# A nanobody against a Hyphomicrobiales HNH endonuclease

The site on this HNH endonuclease mixes greasy and charged side chains along a helix and its neighboring loops. A binder has to cover the nonpolar surface while finding partners for the polar groups it takes out of water.

Target sequence, possibly a single domain: MPKLRRLRDDAYNRQDGHCWYCGRLMSPADGIDSSRCTAEHLLPQCEGGKDKRDNVVAACWLCNSRRHRRKVPLSPEAYYIHVRALIAEGRWHVRCWMPDRILS

Starting nanobody: QVQLQESGGGLVQAGGSLRLSCAASGTISSIFYVGWYRQAPGKERELVAGILRSGSTAYADSVKSRFTISRDNAKNTVYLQMNSLKPEDTAVYYCAALRLFSDTDYYWGQGTQVTVSS

The predicted pose of the binder on its target:
Amino acid sequence: MPKLRRLRDDAYNRQDGHCWYCGRLMSPADGIDSSRCTAEHLLPQCEGGKDKRDNVVAACWLCNSRRHRRKVPLSPEAYYIHVRALIAEGRWHVRCWMPDRILS
Amino acid sequence: QVQLQESGGGLVQAGGSLRLSCAASGTISSIFYVGWYRQAPGKERELVAGILRSGSTAYADSVKSRFTISRDNAKNTVYLQMNSLKPEDTAVYYCAALRLFSDTDYYWGQGTQVTVSS
């Protein structure tokens, strides 16, 4: 999706490369690691959210993936608060998605 | 730099109400995130409620519908309205802020004691 990719890259630049949720620096979107940049809608499309500059932020793949795995869904802003609570408590952990590097 | 000062704590009977205030030394409307956290003796610090610059809020399940977080930009203050208080709510309550969404270091207040007697 060329439009969404452009919005993602614009958001990445506005955020100085930091994930909207956890704040860590992200790697390029075409990478394979958990820190890679993804597009995130603040108002989901199924709730009428549009592909617009003020509705798209950049989030690392790990934060995006973990939000999708939740039993109880959280909005992006509620999820931001959730992630930051876990960081403040020392309970937010990241992993490499390349198992051979983890084992070595 | 942001300095935060909590107030409004005290002793209250179960079922009662208190309103906590978190006053900021900087401009609160420019702060991306403010959260209320609490810590009871022998327990880990836990989120109570948070508010974003956008006005969006989130609450711990244990306080949903009883507590309300709000922000008054004119008074440079974030409030925590606590209703239907229970002895389990007894803790030191701290406000914490992140200036930018990406900050990793929190600004913490000194805390205010809330004690709920049965």

Numbering runs sequentially along each chain, without an antibody scheme. All structures and outcomes here come from computation, and no affinity has been measured. Each variant is built on the best design so far, called the working design, and compared with it.

## CDR2 and CDR3 along the target helix

Aspartate in place of the nanobody's Gly50, in CDR2, is predicted to weaken binding greatly. Glycine just grazes the target's Ile81, and the variant has no reliable docked model. A carboxylate beside that hydrocarbon would probably lack both room and a partner.

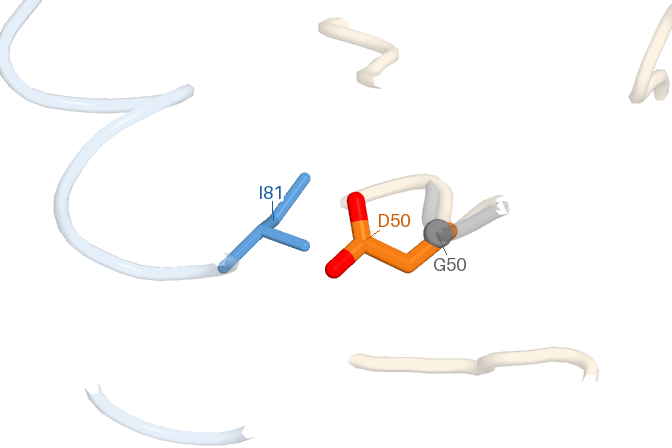
Aspartate in place of Gly50, laid onto the earlier pose near Ile81, with the old side chain gray, the new one orange and the target blue. In every panel, a dashed line is a polar contact in that particular model; the text goes by what most predictions agree on, which may be fewer bonds.

With tyrosine in place of Phe101 in CDR3, predicted affinity falls. Both rings lie against the target's Gln15 and Trp20, and both residues make backbone hydrogen bonds to its Tyr80 and Arg84. Tyrosine trades contact with the target's His18 for Tyr80, and its hydroxyl finds no hydrogen bond there, which may be the cost.

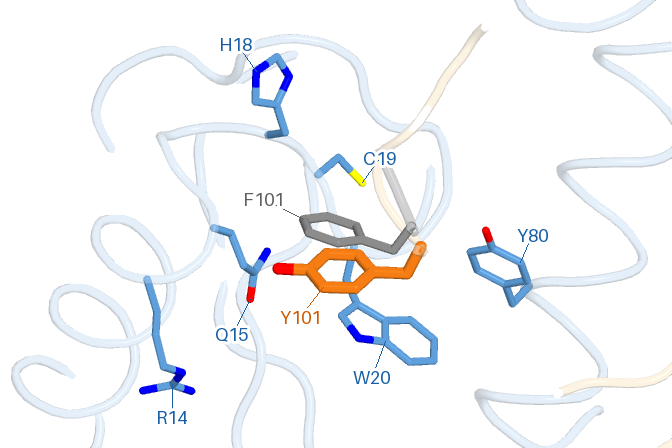
Tyrosine in place of Phe101, with target Gln15, His18, Trp20 and Tyr80.

Phenylalanine in place of Leu52 in CDR2 is predicted to destabilize the complex severely. Leucine nestles among the target's Glu77, Tyr80 and Ile81, whereas the variant cannot be placed with confidence. The rigid ring may be too large for this spot.

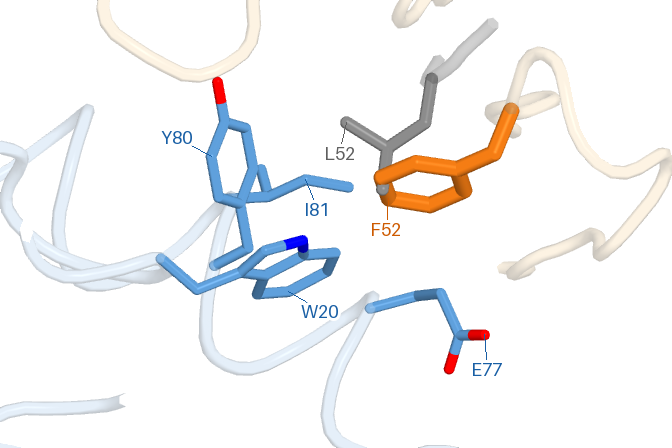
Phenylalanine in place of Leu52, with target Glu77, Tyr80 and Ile81.

## CDR1 and CDR3 around the target's Tyr80

Tyrosine in place of Phe32 in CDR1, together with valine in place of Leu98 in CDR3, is predicted to strengthen binding. The ring at 32 stays against the target's Tyr80 but leaves Trp20, while the shorter valine only brushes Tyr80 and Arg84, the leucine's former partner. Elsewhere, the nanobody's Tyr33, Leu47 and Thr104 gain contact with the target's Arg84, Ile102 and Gly23, respectively, and Phe101 leaves the target's His18. The benefit may come from this resettling, and neither substitution can be credited alone. Both enter the working design.

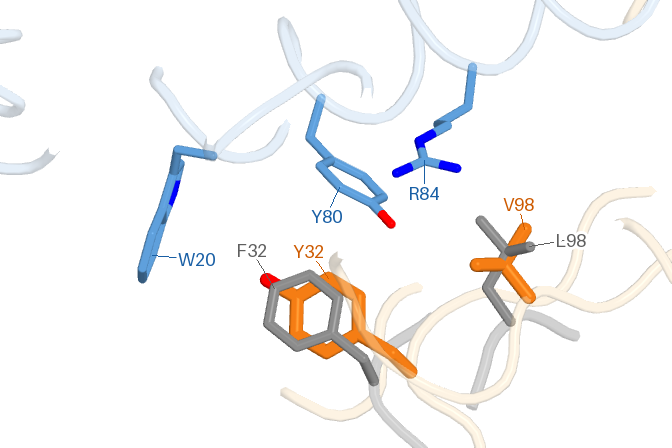
Tyrosine in place of Phe32 and valine in place of Leu98, with target Trp20, Tyr80 and Arg84.

Predicted affinity is far lower with glutamate in place of Arg99 and proline in place of Leu100. In the working design, the arginine has no consistent target contact and the leucine merely skims the target's Tyr80, yet the variant yields no dependable pose. Reversing a charge or constraining the backbone could disturb the shape of CDR3.

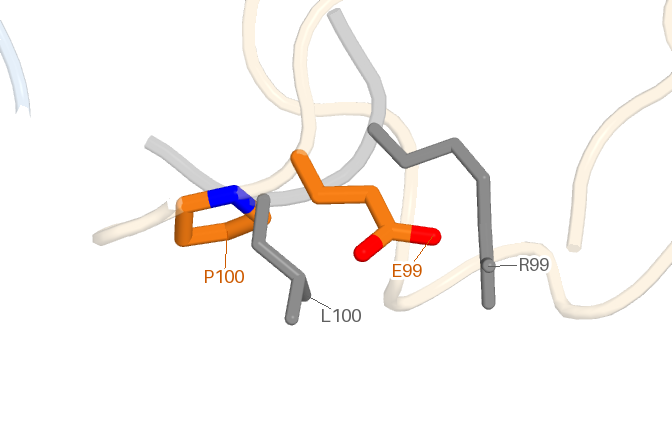
Glutamate in place of Arg99 and proline in place of Leu100, with no target residue close enough to draw.

Valine in place of the nanobody's Tyr32 is predicted to weaken binding sharply. The ring that rests on the target's Tyr80 is gone, and the docking becomes uncertain. Valine is probably too short to replace that surface.

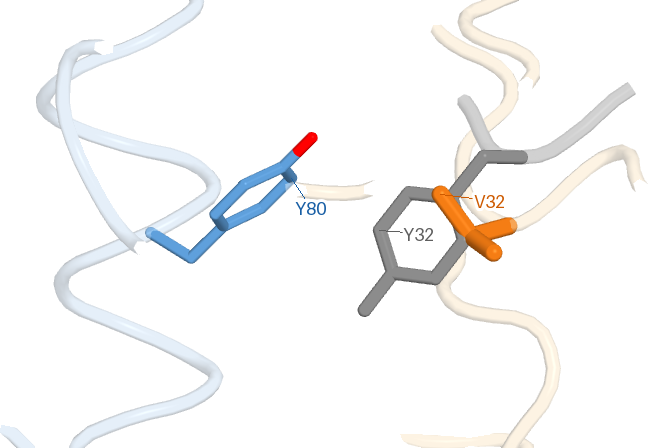
Valine in place of Tyr32, with target Tyr80.

Combining lysine in place of Tyr32 with valine in place of Tyr106 in CDR3 makes predicted affinity fall steeply. Besides the ring facing the target's Tyr80, this removes one that covers its Arg84, Ile87 and Ala88 and hydrogen-bonds to the Arg84 backbone. No trustworthy pose emerges, and either loss could be responsible.

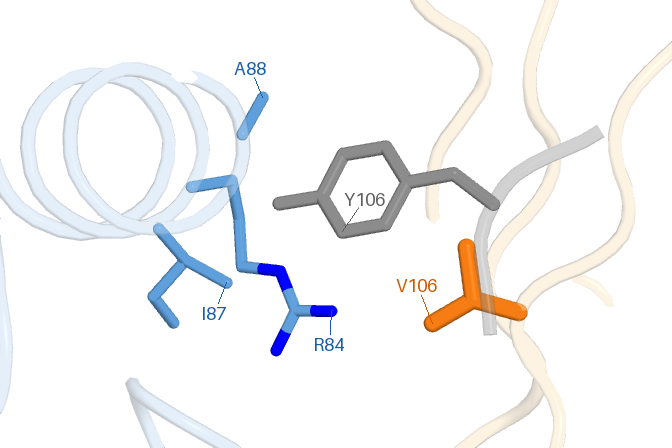
Valine in place of Tyr106, with target Arg84, Ile87 and Ala88.

## CDR3 beside the target's Gln15 and Trp20

Tyrosine in place of Phe101 with proline in place of Ser102 leaves predicted affinity about the same. The pose shifts: the tyrosine meets the target's Arg14 and Gln15, and the proline only skirts His18, the serine's partner, and nearby residues. The backbone bonds from nanobody positions 101 and 103 disappear, while its Arg45, Leu100 and Tyr106 reach the target's Met98, Trp20 and Cys96, respectively. Gains and losses seem to cancel, and the pair is not kept.

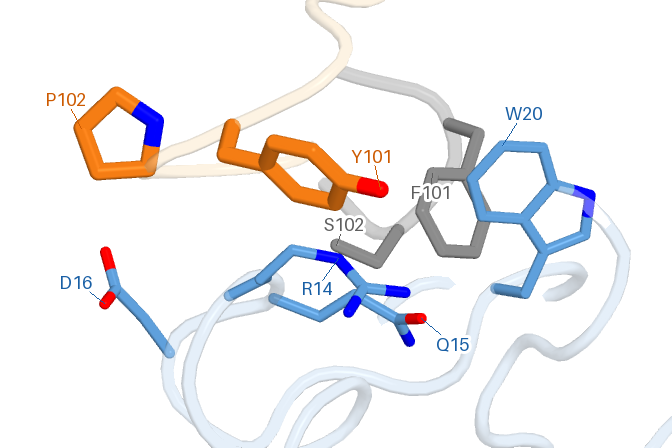
Tyrosine in place of Phe101 and proline in place of Ser102, with the old binder laid onto the new pose near target Arg14, Gln15, Asp16 and Trp20.

Leucine in place of Phe101 is predicted to destabilize the complex substantially. It touches the target's Trp20 and Tyr80 but gives up Gln15 and the backbone hydrogen bond to Tyr80, and the nanobody's Leu47 loses the target's Ile102. Nonpolar character alone does not seem sufficient at 101.

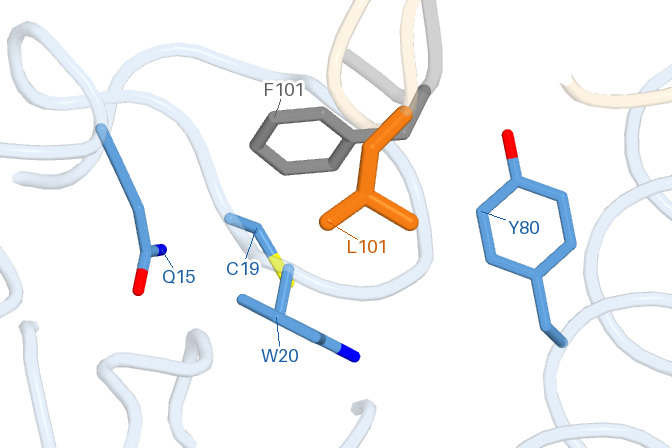
Leucine in place of Phe101, with target Gln15, Trp20 and Tyr80.

With tyrosine in place of Phe101 and isoleucine in place of Ser102, predicted binding is essentially unchanged. The tyrosine retains the phenylalanine's contacts and adds the target's Tyr80, while isoleucine touches Gln15 as well as His18. That extra surface may offset the penalty seen earlier for tyrosine alone. The working design stays as it is.

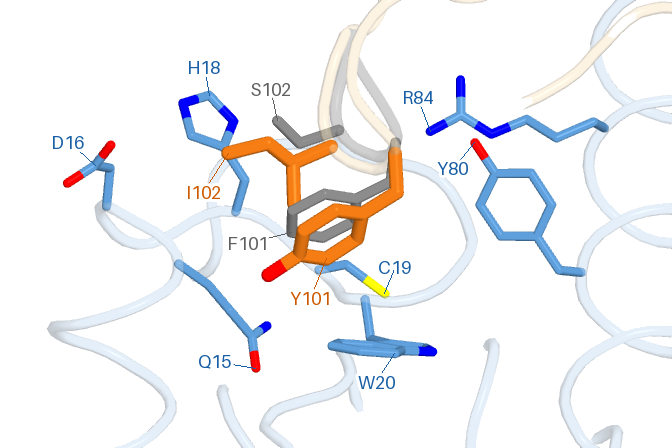
Tyrosine in place of Phe101 and isoleucine in place of Ser102, with target Gln15, His18, Trp20 and Tyr80.

## The loops flanking the target's Tyr80 and Ile81

Isoleucine in place of Tyr32 gives a much lower predicted affinity. It scarcely reaches the target's Tyr80, and the nanobody's Phe101 loses both backbone hydrogen bonds. A ring at 32 may therefore help seat CDR3 as well.

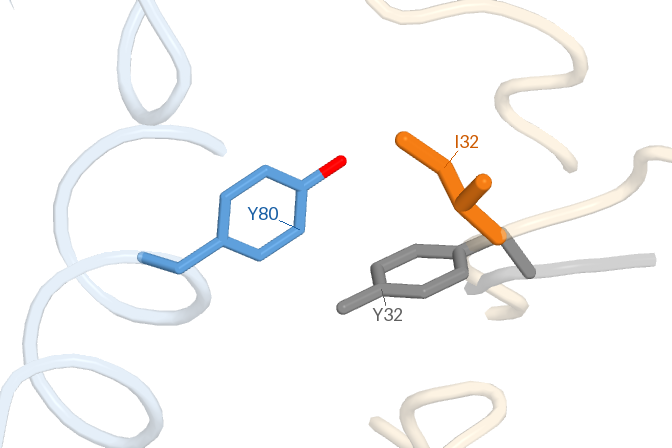
Isoleucine in place of Tyr32, with target Tyr80.

Arginine in place of Ser54 in CDR2, paired with leucine in place of Asp103 in CDR3, is predicted to weaken binding considerably. Serine's hydrogen bond to the target's Glu77 gives way to glancing contacts, with no salt bridge despite the opposite charges. Leucine meets the target's Gln15 and Trp20, but the backbone bond from 103 to Arg84 is lost. The whole pose moves, and the two effects cannot be separated.

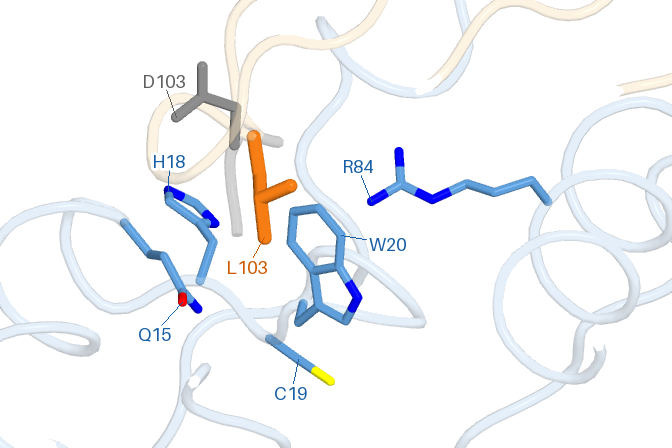
Leucine in place of Asp103, with the old binder laid onto the new pose near target Gln15, Trp20 and Arg84.

Predicted affinity falls a long way with leucine in place of Ile51 in CDR2. Only a faint touch on the target's Ile81 and the contact between nanobody Leu47 and target Ile102 are lost. These changes hardly explain so large an effect.

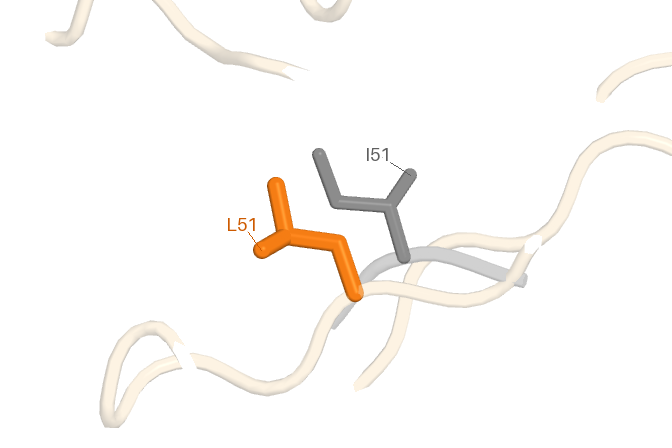
Leucine in place of Ile51, with no target residue close enough to draw.

## The helix face from Ile81 to Ala88

Proline in place of Leu100 plus aspartate in place of Tyr106 is predicted to destabilize the complex greatly. Aspartate forms a salt bridge with the target's Arg84 but gives up the tyrosine's packing and hydrogen bond. Proline makes no lasting contact, and neighboring Phe101 loses the target's Trp20 and its bond to Tyr80. The new charge pair apparently cannot repay these combined losses.

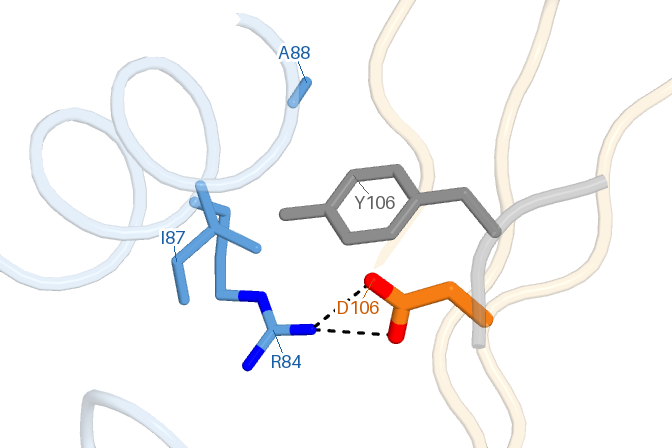
Aspartate in place of Tyr106, with target Arg84, Ile87 and Ala88.

Tryptophan in place of Tyr106 lowers predicted affinity. It still covers the target's Arg84, Ile87 and Ala88, but the hydrogen bond to the Arg84 backbone is missing. This suggests that tyrosine's hydroxyl matters alongside its ring.

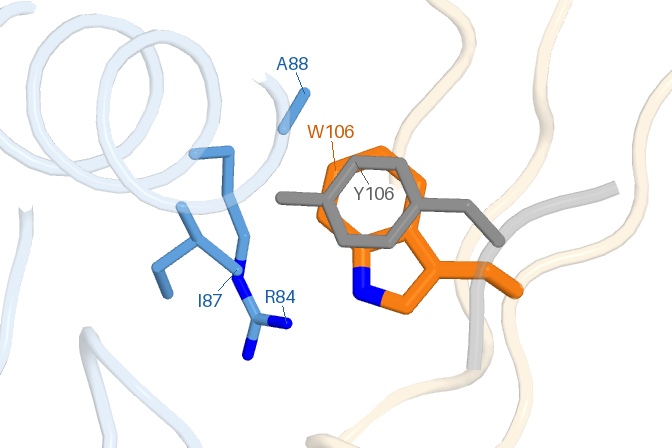
Tryptophan in place of Tyr106, with target Arg84, Ile87 and Ala88.

With tyrosine in place of Gly50, predicted affinity is far lower. Glycine's light touch on the target's Ile81 gives way to a complex that cannot be modelled reliably. Together with the aspartate result, this suggests little room for a side chain.

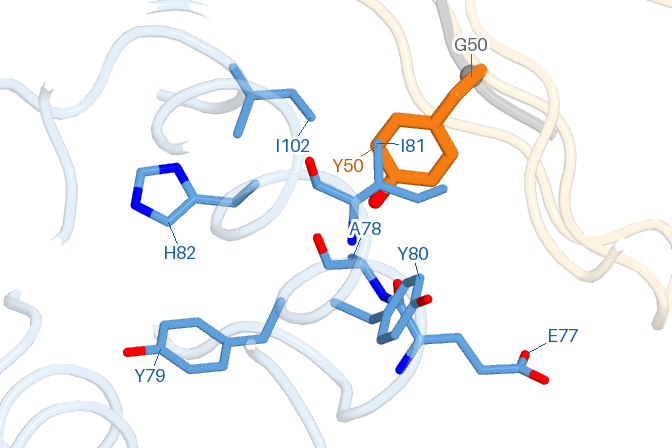
Tyrosine in place of Gly50, laid onto the earlier pose near target Glu77, Tyr80 and Ile81.

## CDR3 against the target's Trp20 and Tyr80

Valine in place of Phe101 is predicted to stabilize the complex. It leaves the target's Gln15, sits against Trp20 and Tyr80, and keeps both backbone hydrogen bonds. The nanobody's Val98 now presses against the target's Arg84, and its Thr104 hydrogen-bonds to the backbone of the target's Gly23. Leucine reaches the same two rings, so valine's advantage may be a compact, beta-branched shape that lets the loop settle. This substitution joins the working design.

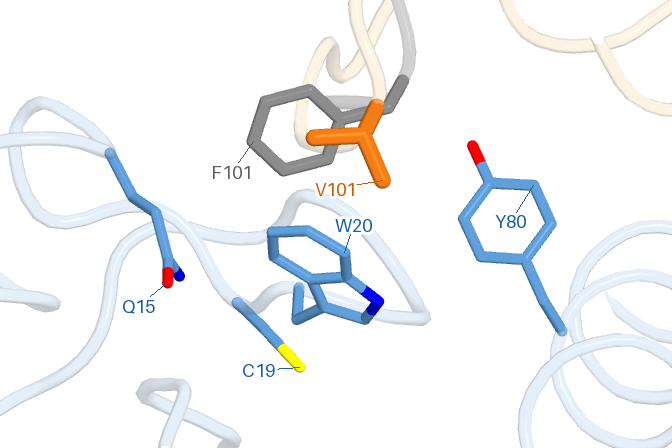
Valine in place of Phe101, with target Gln15, Trp20 and Tyr80.

Lysine in place of Val101 with arginine in place of Tyr106 is predicted to weaken binding drastically. Lysine keeps valine's contacts and adds a hydrogen bond to the target's Trp20 backbone, but arginine loses the tyrosine's hold on Arg84. Hydrogen bonds from the nanobody's Arg45 and Thr104 also vanish. Added positive charge near the target's Arg84 may contribute, though neither substitution is tested alone.

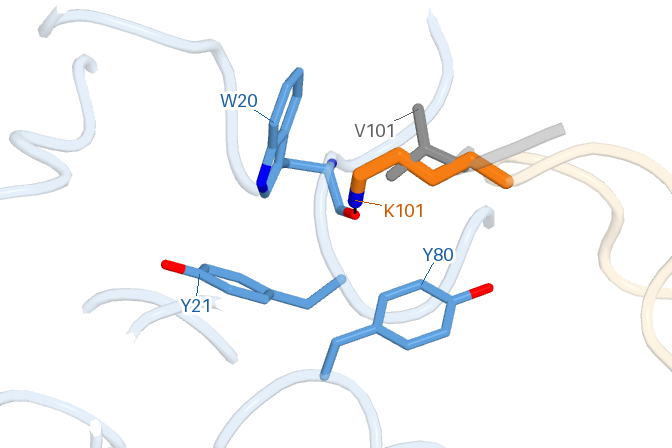
Lysine in place of Val101, with target Trp20, Tyr21 and Tyr80.

## The whole interface

The best design overall carries Tyr32, Val98 and Val101. Its predicted affinity is far higher than that of the starting nanobody, and its interface is modelled with confidence.

Final nanobody: QVQLQESGGGLVQAGGSLRLSCAASGTISSIYYVGWYRQAPGKERELVAGILRSGSTAYADSVKSRFTISRDNAKNTVYLQMNSLKPEDTAVYYCAAVRLVSDTDYYWGQGTQVTVSS

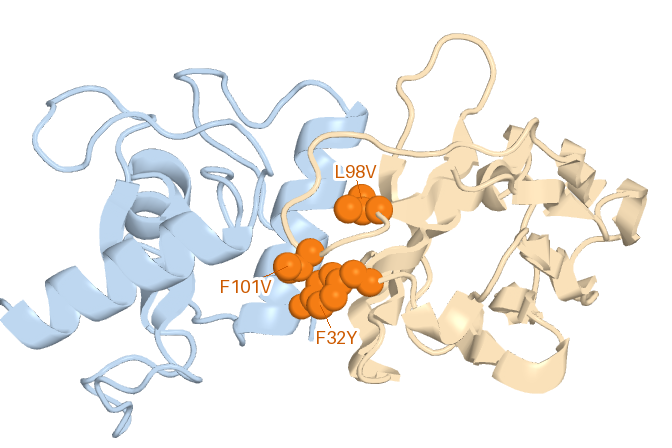
The final complex, with the target pale blue, the nanobody pale orange and the side chains that differ from the start as orange spheres.

The predictions favor a binder that closely covers the target's helix from Glu77 to Ala88. Around the target's Tyr80 and Ile81, they favor an aromatic ring at nanobody position 32, leucine at 52, glycine at 50 and the original isoleucine at 51. Valine does best of the residues tried at 101, touching the target's Trp20 and Tyr80 while its backbone bonds to Tyr80 and Arg84. Tyrosine suits 106, offering the target's Arg84 both a ring and a hydrogen bond, with Val98 alongside.

The nanobody's serines at 54 and 56 hydrogen-bond to the target's Glu77, and its framework Tyr37, Leu47 and Trp108 cover the target's Ala85 and Ala88, though none of these is tested alone. The predictions argue against aliphatic residues at 32, added bulk at 50 or 52, and leucine at 101. They also disfavor every variant that introduces a charged side chain or proline at 100, although most of those carry two substitutions.